Target, an N-acetyltransferase from Actinomycetes: MEPSSRASGVRLLHDDDRDRYVALDGDEVVGVLYYGDEPSEEPTVRDLRSTVVAPERNGEGIGSTLVRFALDDVRRRGLMARPTCWFVRGWIQRHRVYADLLAEPSRERTQADPDDERNETL

Starting design, a nanobody, with both chains numbered sequentially from the first residue shown: QVQLVESGGGLVQVGGSLRLSCVVSGSIPPFDIIGWYRQAPGKRREMVADITNSGRTRYAGSVKGRFTISRDNAKKTSYLQMNNVKPEDTGVYYCRLDTLKPYWGQGTQVTVSS

Predicted starting complex, target first:
């Protein structure tokens, strides 16, 4: 089922051409989860790199909804996930039913900029 | 307090080249998409090219093979290299920063003369 609305009445979509999952309130983008695919790995790993939510919408569950949407899409497509984003990593720790999607850490890859993790209350 | 300043527009002869620049200032999220749009008189603003923070590019069919978008993340600058320009390329070129919400520059005029 394609979710059309979740927390705070937002609609979710996969902006595949721009490597992101997007939360919309009407025509306004209120949250984005950016990723990058690593096709040289088998299966392909989707590196979930950054979660950003409009500051005035923090605490409404938009970030959690985006992460769930992304992980459900990863599973549906037969991919694996890498939680480079700290928010995604913490979310999966709290929702272990998604742990089977985790790829082995990319060796020596640096963690995303700590600023990504300022959205803990997403 | 995000600001976009385009430069490099002007008059260019058909078949010639021109390089546009867009400097972004202010505090922006870690990931963004920088795009170039154009508007000819009496027409709608249309996408020309965009580039993600990681360097993935996309082009309108009318400019593919002639225009090249690039970015320098350290300088917070995007470039649009316009080669083999045609009269149809005449218009105001706008830089767009696409984060949670779009930000637009003021535009720079490009006029292709024969």
């Amino acid at each position: 089922m394609e979710p059309s609305s979740r927390a705070s009445g937002v609609r979710l979509l996969h902006d595949d051409d721009r490597d992101r999952y997007v939360a919309l309130d009407g025509d306004e983008v209120v949250g984005v989860l950016y990723y990058g695919d690593e096709p040289s790995e088998e299966p392909t790993v989707r590196d979930l790199r950054s979660t950003v939510v409009a500051p005035e919408r923090n605490g409404e569950g938009i970030g959690s909804t985006l992460v769930r949407f992304a992980l459900d899409d990863v599973r549906r497509r037969g991919l694996m996930a890498r939680p480079t984003c700290w928010f995604v990593r913490g979310w999966i720790q709290r929702h272990r039913v998604y742990a089977d999607l985790l790829a082995e850490p990319s060796r020596e890859r640096t963690q995303a900029d700590p600023d990504d993790e300022r959205n803990e209350t997403l | 307090q995000v600001q976009l300043v385009e430069s490099g527009g002007g008059l260019v002869q058909v078949g010639g080249s021109l390089r546009l620049s867009c400097v972004v200032s202010g505090s922006i999220p870690p990931f963004d998409i920088i795009g170039w749009y154009r508007q000819a008189p009496g027409k709608r603003r249309e996408m020309v090219a965009d580039i993600t923070n990681s360097g993935r590019t996309r082009y309108a069919g009318s400019v593919k093979g002639r225009f090249t978008i690039s970015r320098d993340n350290a300088k917070k600058t995007s470039y649009l290299q316009m080669n083999n320009v045609k009269p149809e390329d005449t218009g105001v070129y706008y830089c767009r920063l696409d984060t949670l919400k779009p930000y637009w520059g003021q535009g720079t005029q490009v006029t292709v003369s024969s």

The structures here are predicted and nothing has been measured: each effect on binding is a computed judgment, drawn from how a structure prediction model scores the interface.

### Step 1: D98E

D98, in the binder's CDR3, becomes glutamate. The swap ranks better than the starting design, and E98 enters the working design. The model cannot place the starting binder with confidence, so there are no reliable earlier contacts to compare. With E98 in place, the side chain forms a predicted salt bridge with two target arginines, R18 and R20. Both residues are acidic, so the likely difference is reach: glutamate is one carbon longer.

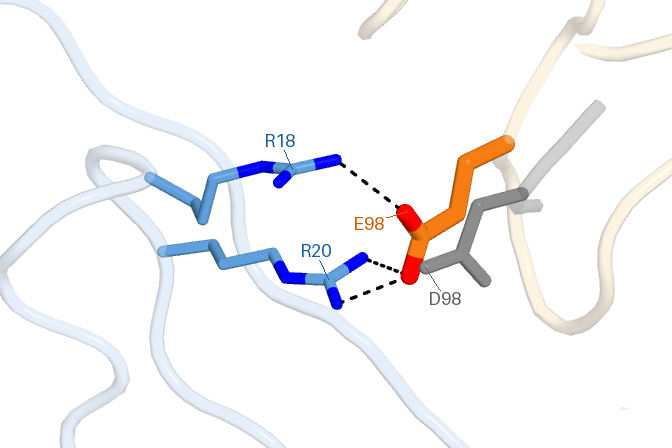
Close-up of the D98E swap with target residues R18 and R20; the old side chain is gray, the new one orange and the target blue. These views use one predicted model apiece and draw its polar contacts as dashes; the text follows the consensus of the predictions, so the two can differ.

### Step 2: D32N

In CDR1, D32 becomes asparagine, giving up its negative charge but staying polar and almost the same size. This ranks better, and N32 is carried forward. The residue's own contact hardly changes, since both versions only graze the target's Y34. The differences lie around it, where the predicted pose shifts. The binder's F31 now packs against R49 and S50 of the target, and I33 against Y34, while S54 loses a hydrogen bond to D19. The gain may come from this resettling, but the contacts do not show why losing the charge would cause it.

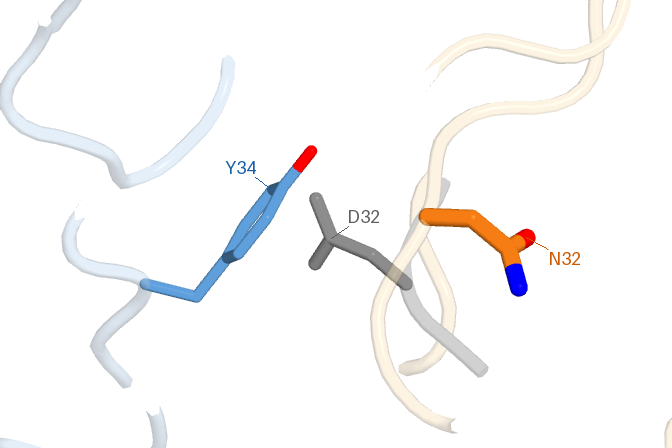
Close-up of the D32N swap beside target residue Y34.

### Step 3: N32L

The same CDR1 position now goes from asparagine to leucine, a greasy side chain of similar size. The result ranks far worse, so N32 stays. Where N32 had a light contact with the target's Y34, the leucine version has no placement the model trusts, and its contacts cannot be read. Taken with the previous step, this suggests that position 32 needs a polar side chain even though it touches the target so little.

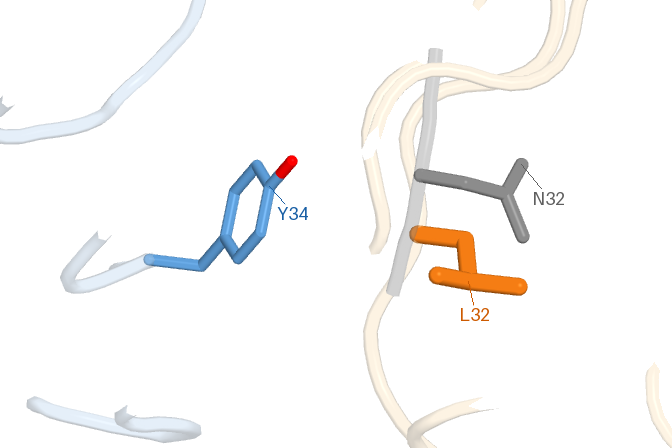
Close-up of the N32L swap beside target residue Y34.

### Step 4: F31V, D50Y, S54K and T99D

Four swaps arrive together: F31V in CDR1, D50Y and S54K in CDR2, and T99D in CDR3. The combination ranks far worse and is dropped, with the model no longer confident where the binder sits. In the working design, F31 packs on the target's Y34, R49 and S50, and D50 holds R18 through a salt bridge. S54 and T99 make only light contacts. Valine is smaller than phenylalanine and tyrosine cannot replace aspartate's charge, so both larger contacts are plausible losses, but the four swaps cannot be separated.

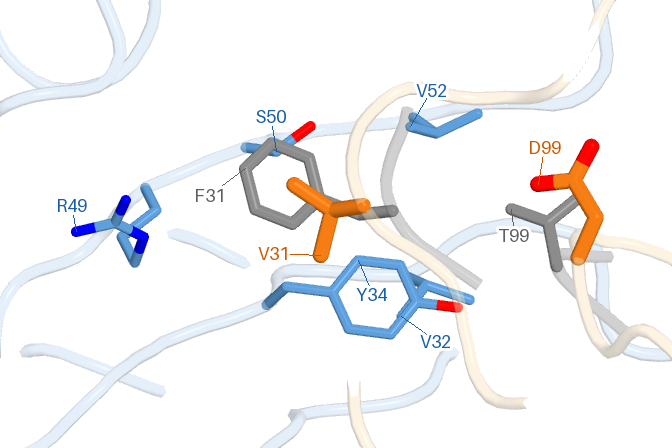
Close-up of the F31V and T99D swaps with target residues V32, Y34, R49, S50 and V52.

### Step 5: R58S, E98V and T99F

This step shortens R58 in CDR2 to serine and changes two CDR3 neighbors, E98 to valine and T99 to phenylalanine. Together they rank worse, and the working design is unchanged. E98 had bridged the target's R18 and R20; V98 merely brushes R20 and Y34. S58 keeps only a trace of the packing R58 had on D17 and R18, and F99 gains nothing firm despite its size. D50 does pick up some packing on R18. An uncharged valine facing two arginines is a likely weakness, though the blame may be shared.

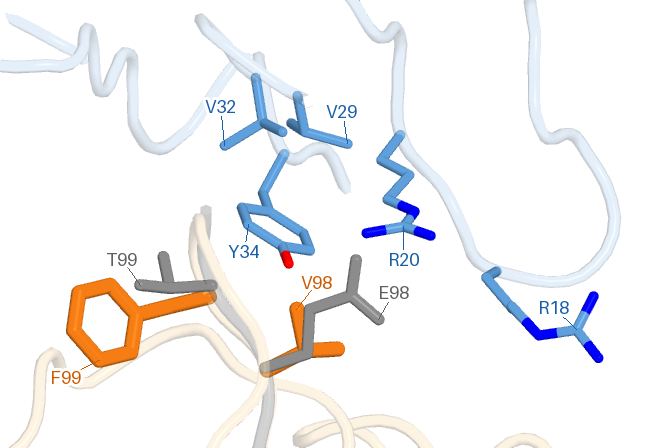
Close-up of the E98V and T99F swaps with target residues R18, R20, V29, V32 and Y34.

### Step 6: F31V, S54Y, R56D and E98Q

The swaps here are F31V in CDR1, S54Y and R56D in CDR2, and E98Q in CDR3. The set ranks far worse and is not kept. The binder is predicted in a different pose, in which none of the four new side chains holds a lasting contact with the target. Before, R56 bonded to the backbone of D16, packed on D17 and D19, and formed a salt bridge with D19. Putting an aspartate among those acidic residues should replace attraction with repulsion, and E98Q removes another charge. Either could help displace the binder; the step does not say which does.

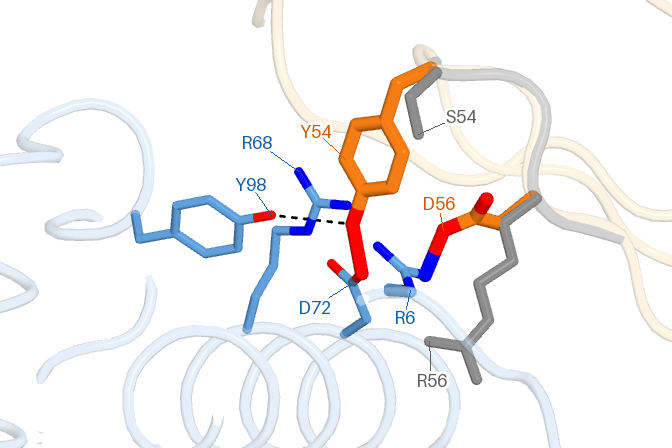
Close-up of the R56D and S54Y swaps, the old binder laid onto the new pose, with target residues R6, R68, D72 and Y98.

### Step 7: L100I

L100, in CDR3, becomes isoleucine, its branched isomer. The two rank about the same, and leucine stays. L100 packs on the target's V30, G31, V32, V52 and A54. I100 covers nearly the same patch, adding V29 and V53 and giving up G31. Both side chains are equally greasy and equal in size, which probably explains why the valine-rich surface accepts either.

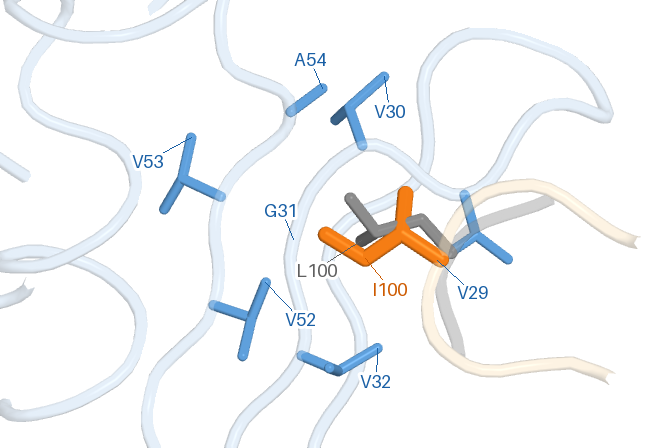
Close-up of the L100I swap with target residues V29, V30, G31, V32, V52, V53 and A54.

### Step 8: R58G

R58 in CDR2 becomes glycine, which removes the whole side chain. This ranks worse, and R58 remains. The arginine packs on the target's D17 and R18, although its positive charge lies uncomfortably close to that of R18. Glycine has no steady contact at all. Taking away the like charge is evidently not enough by itself; the lost packing seems to cost more.

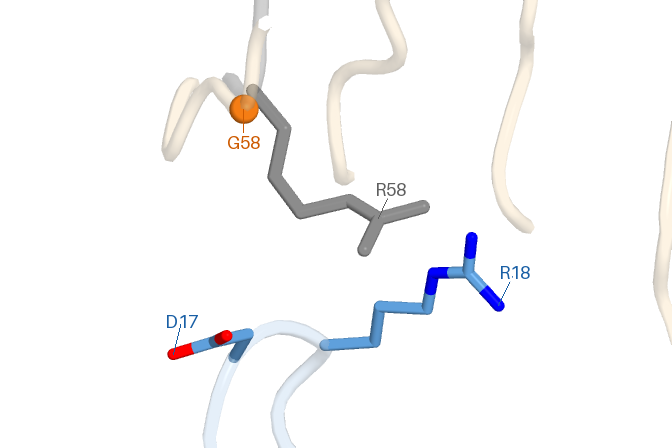
Close-up of the R58G swap with target residues D17 and R18.

### Step 9: I33E, R56H, E98Y and L100M

Four swaps come together again: I33E in CDR1, R56H in CDR2, and E98Y and L100M in CDR3. The combination ranks far worse and is discarded, with no trustworthy placement. All four positions were in use: I33 against R18, R20 and Y34; R56 on the acidic stretch D16, D17 and D19; E98 bridging R18 and R20; and L100 on the valine patch. Tyrosine cannot supply E98's negative charge, a probable part of the loss, but the individual costs remain unknown.

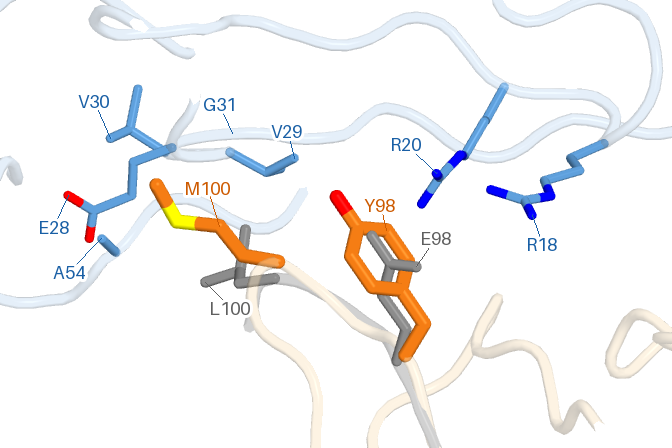
Close-up of the L100M and E98Y swaps, the variant laid onto the earlier design's pose, with target residues R18, R20, E28, V29, V30, G31 and A54.

### Step 10: E98D

E98 in CDR3 goes back to aspartate, this time with N32 present. Alone, this swap ranks far worse, and glutamate is retained. D98 keeps the salt bridge with the target's R18 but loses the one with R20. The charge is the same, so the shorter side chain is the likely culprit. R18 is also bridged by D50, which may make the lost hold on R20 the more serious one.

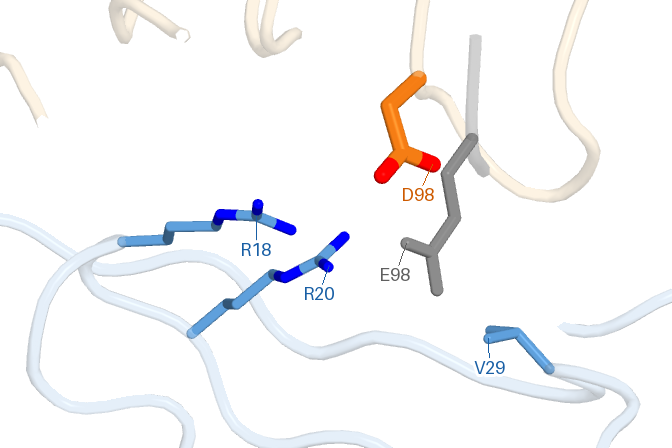
Close-up of the E98D swap with target residues R18, R20 and V29.

### Step 11: F31D and D50E

In CDR1, F31 becomes aspartate; in CDR2, D50 becomes glutamate. The pair ranks better, and both swaps join the working design. F31 had packed on the target's Y34, R49 and S50. D31 still packs on Y34 and R49, and adds a salt bridge with R49 and a hydrogen bond to S50. E50 keeps the salt bridge with R18 that D50 had. Elsewhere, the backbone of E98 gains a hydrogen bond to Y34, while R56 loses packing on D17 and L100 on V52. An acid beside R49 is a sensible source of the gain, though the two swaps are not tested apart.

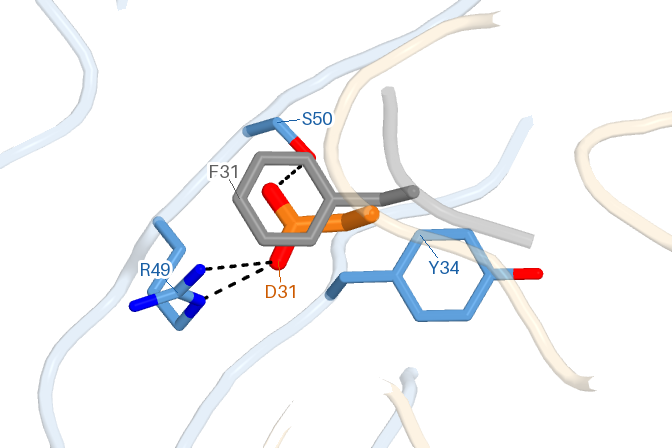
Close-up of the F31D swap with target residues Y34, R49 and S50.

### Step 12: S54D

S54, in CDR2, becomes aspartate. It ranks about the same, so serine stays for the moment. S54 only skims the target's D19. D54 reaches a salt bridge with R49, but also brings its negative charge near that of D19. The attraction and the repulsion may roughly cancel.

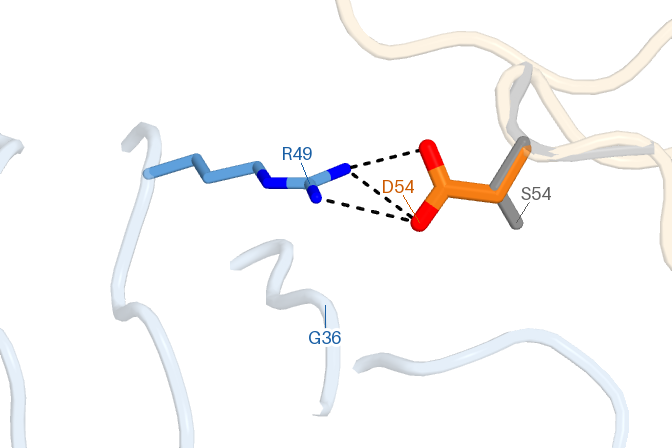
Close-up of the S54D swap, the old binder laid onto the new pose, with target residues G36 and R49.

### Step 13: E50D, S54D and T99V

E50 returns to aspartate and S54 becomes aspartate, both in CDR2, while T99 in CDR3 becomes valine. The trio ranks better, and all three are carried forward. D50 keeps the salt bridge with the target's R18. D54 again pairs with R49 while sitting close to D19. V99 keeps the hydrogen bond that T99's backbone made to Y34, as a side-chain swap can allow. R56 regains its packing on D17. S54D made little difference alone, so the gain probably involves E50D, T99V or the combination; the contacts do not decide between them.

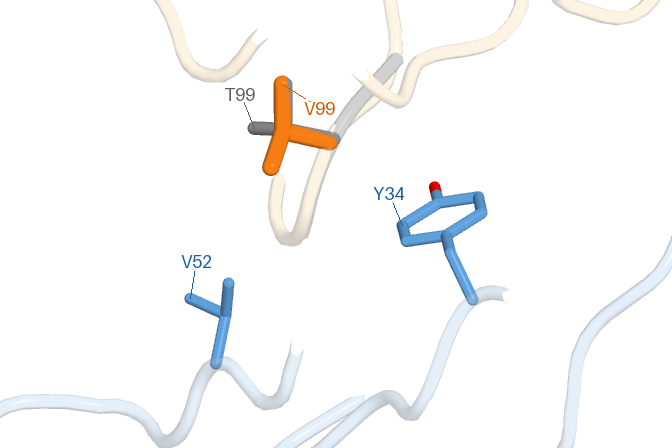
Close-up of the T99V swap with target residues Y34 and V52.

### Step 14: I34M, R56K, T57A and R58N

This step changes I34 in CDR1 to methionine and three CDR2 residues: R56 to lysine, T57 to alanine and R58 to asparagine. The set ranks better, and all four are kept. Positions 34 and 57 have no steady target contact before or after. K56 preserves the hydrogen bond to the backbone of D16, the packing on D17 and the salt bridge with D19. N58 trades R58's packing, and its like charge near R18, for a hydrogen bond to the backbone of D17. That trade may explain some of the gain, since serine and glycine at 58 offered no such bond. Also, D31 moves its salt bridge from R49 to R109, and I33 no longer packs on R20.

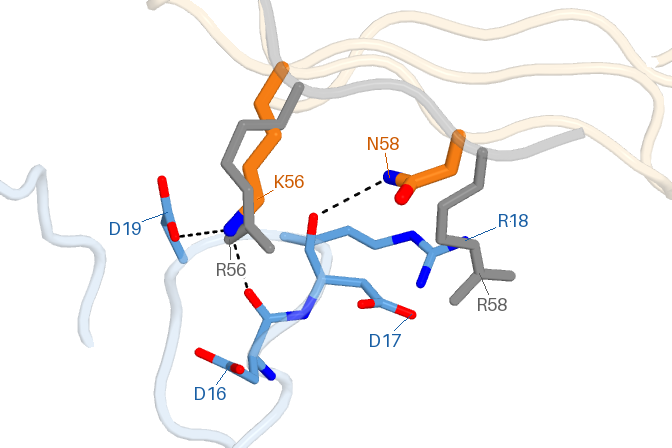
Close-up of the R56K and R58N swaps with target residues D16, D17, R18 and D19.

### Step 15: D31E, D50P and K56R

D31 in CDR1 becomes glutamate, and in CDR2 D50 becomes proline and K56 becomes arginine. Together they rank worse, and the working design stands. E31 still packs on the target's Y34, R49 and S50, but loses the hydrogen bond to S50 and the salt bridge with R109. P50 touches R18 without a charge to pair with it, and the binder's own R96 now brings a like charge near R18. R56 holds its acidic partners well, even adding a bond to the backbone of D17. The lost acid at 50 is therefore a likelier cause than K56R, with D31E also possible.

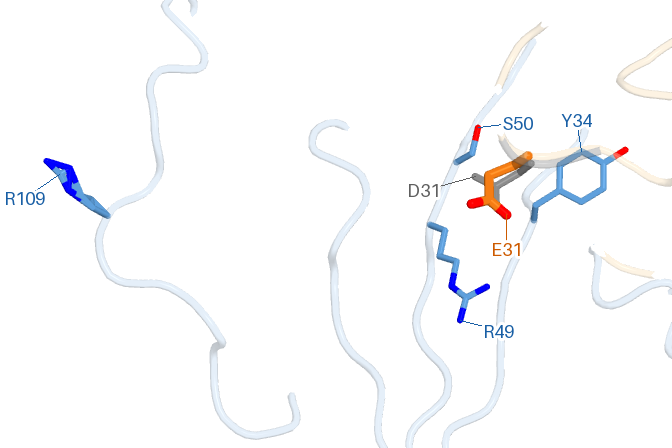
Close-up of the D31E swap with target residues Y34, R49, S50 and R109.

### Step 16: N53G and P102A

N53 in CDR2 becomes glycine and P102 in CDR3 becomes alanine. The pair ranks about the same, and neither is adopted. N53 only grazes the target's R109, and G53 loses even that; position 102 has no steady contact in either form. With so little at stake in the interface, a flat result is unsurprising.

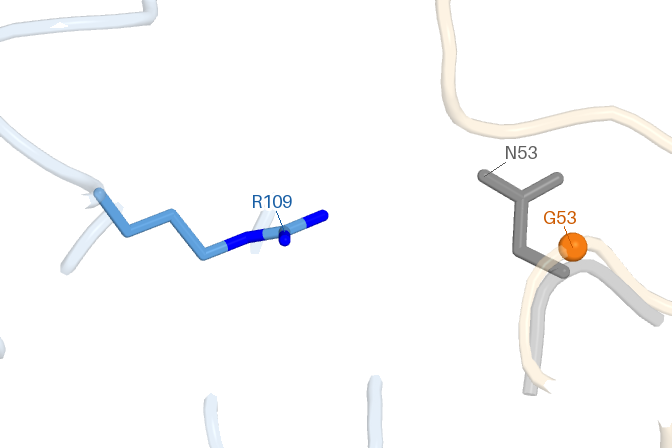
Close-up of the N53G swap beside target residue R109.

### The resulting design

The best design is the one reached at step 14. It ranks far better than the starting design, and the model is confident in its predicted interface. It differs from the start by F31D, D32N, I34M, S54D, R56K, T57A, R58N, D98E and T99V.

Final design: QVQLVESGGGLVQVGGSLRLSCVVSGSIPPDNIMGWYRQAPGKRREMVADITNDGKANYAGSVKGRFTISRDNAKKTSYLQMNNVKPEDTGVYYCRLEVLKPYWGQGTQVTVSS

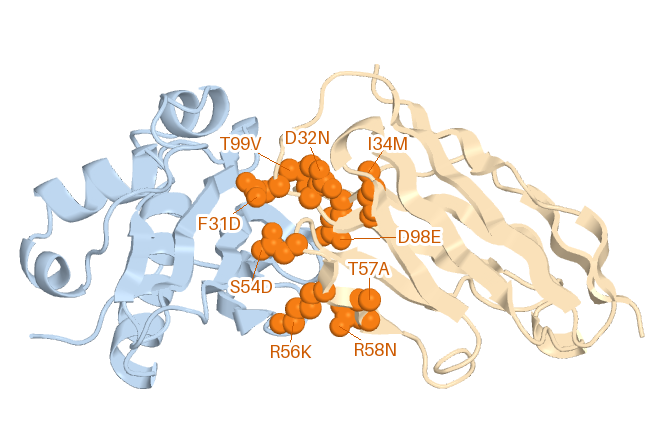
The whole final complex, target in pale blue and binder in pale orange, with the side chains that differ from the start shown as orange spheres.

### What this target wants from a binder

The predictions favor matching charge to a surface where basic and acidic patches lie side by side. Toward the target's R18 and R20, they favor acids. Position 98 is the clearest case: glutamate outranks aspartate in both direct comparisons, and every set that replaces it with an uncharged residue does worse. At 50, either acid keeps the bridge to R18, while the sets with tyrosine or proline lose ground.

Near R49, S50 and R109, aspartate at 31 is favored, though it was never tested alone. Aspartate at 54 is tolerated, with its pull on R49 set against its closeness to D19.

Toward D16, D17 and D19, a long basic side chain at 56 is favored. Lysine and arginine make similar contacts, while aspartate and histidine appear only in sets that fail. At 58, asparagine's bond to the backbone of D17 looks useful, and trimming arginine to glycine is costly.

Against the patch formed by V29, V30, G31 and A54, position 100 suits a greasy side chain, leucine or isoleucine alike. Position 32 should stay polar, with leucine there best avoided. Positions 53 and 102 appear to have little influence.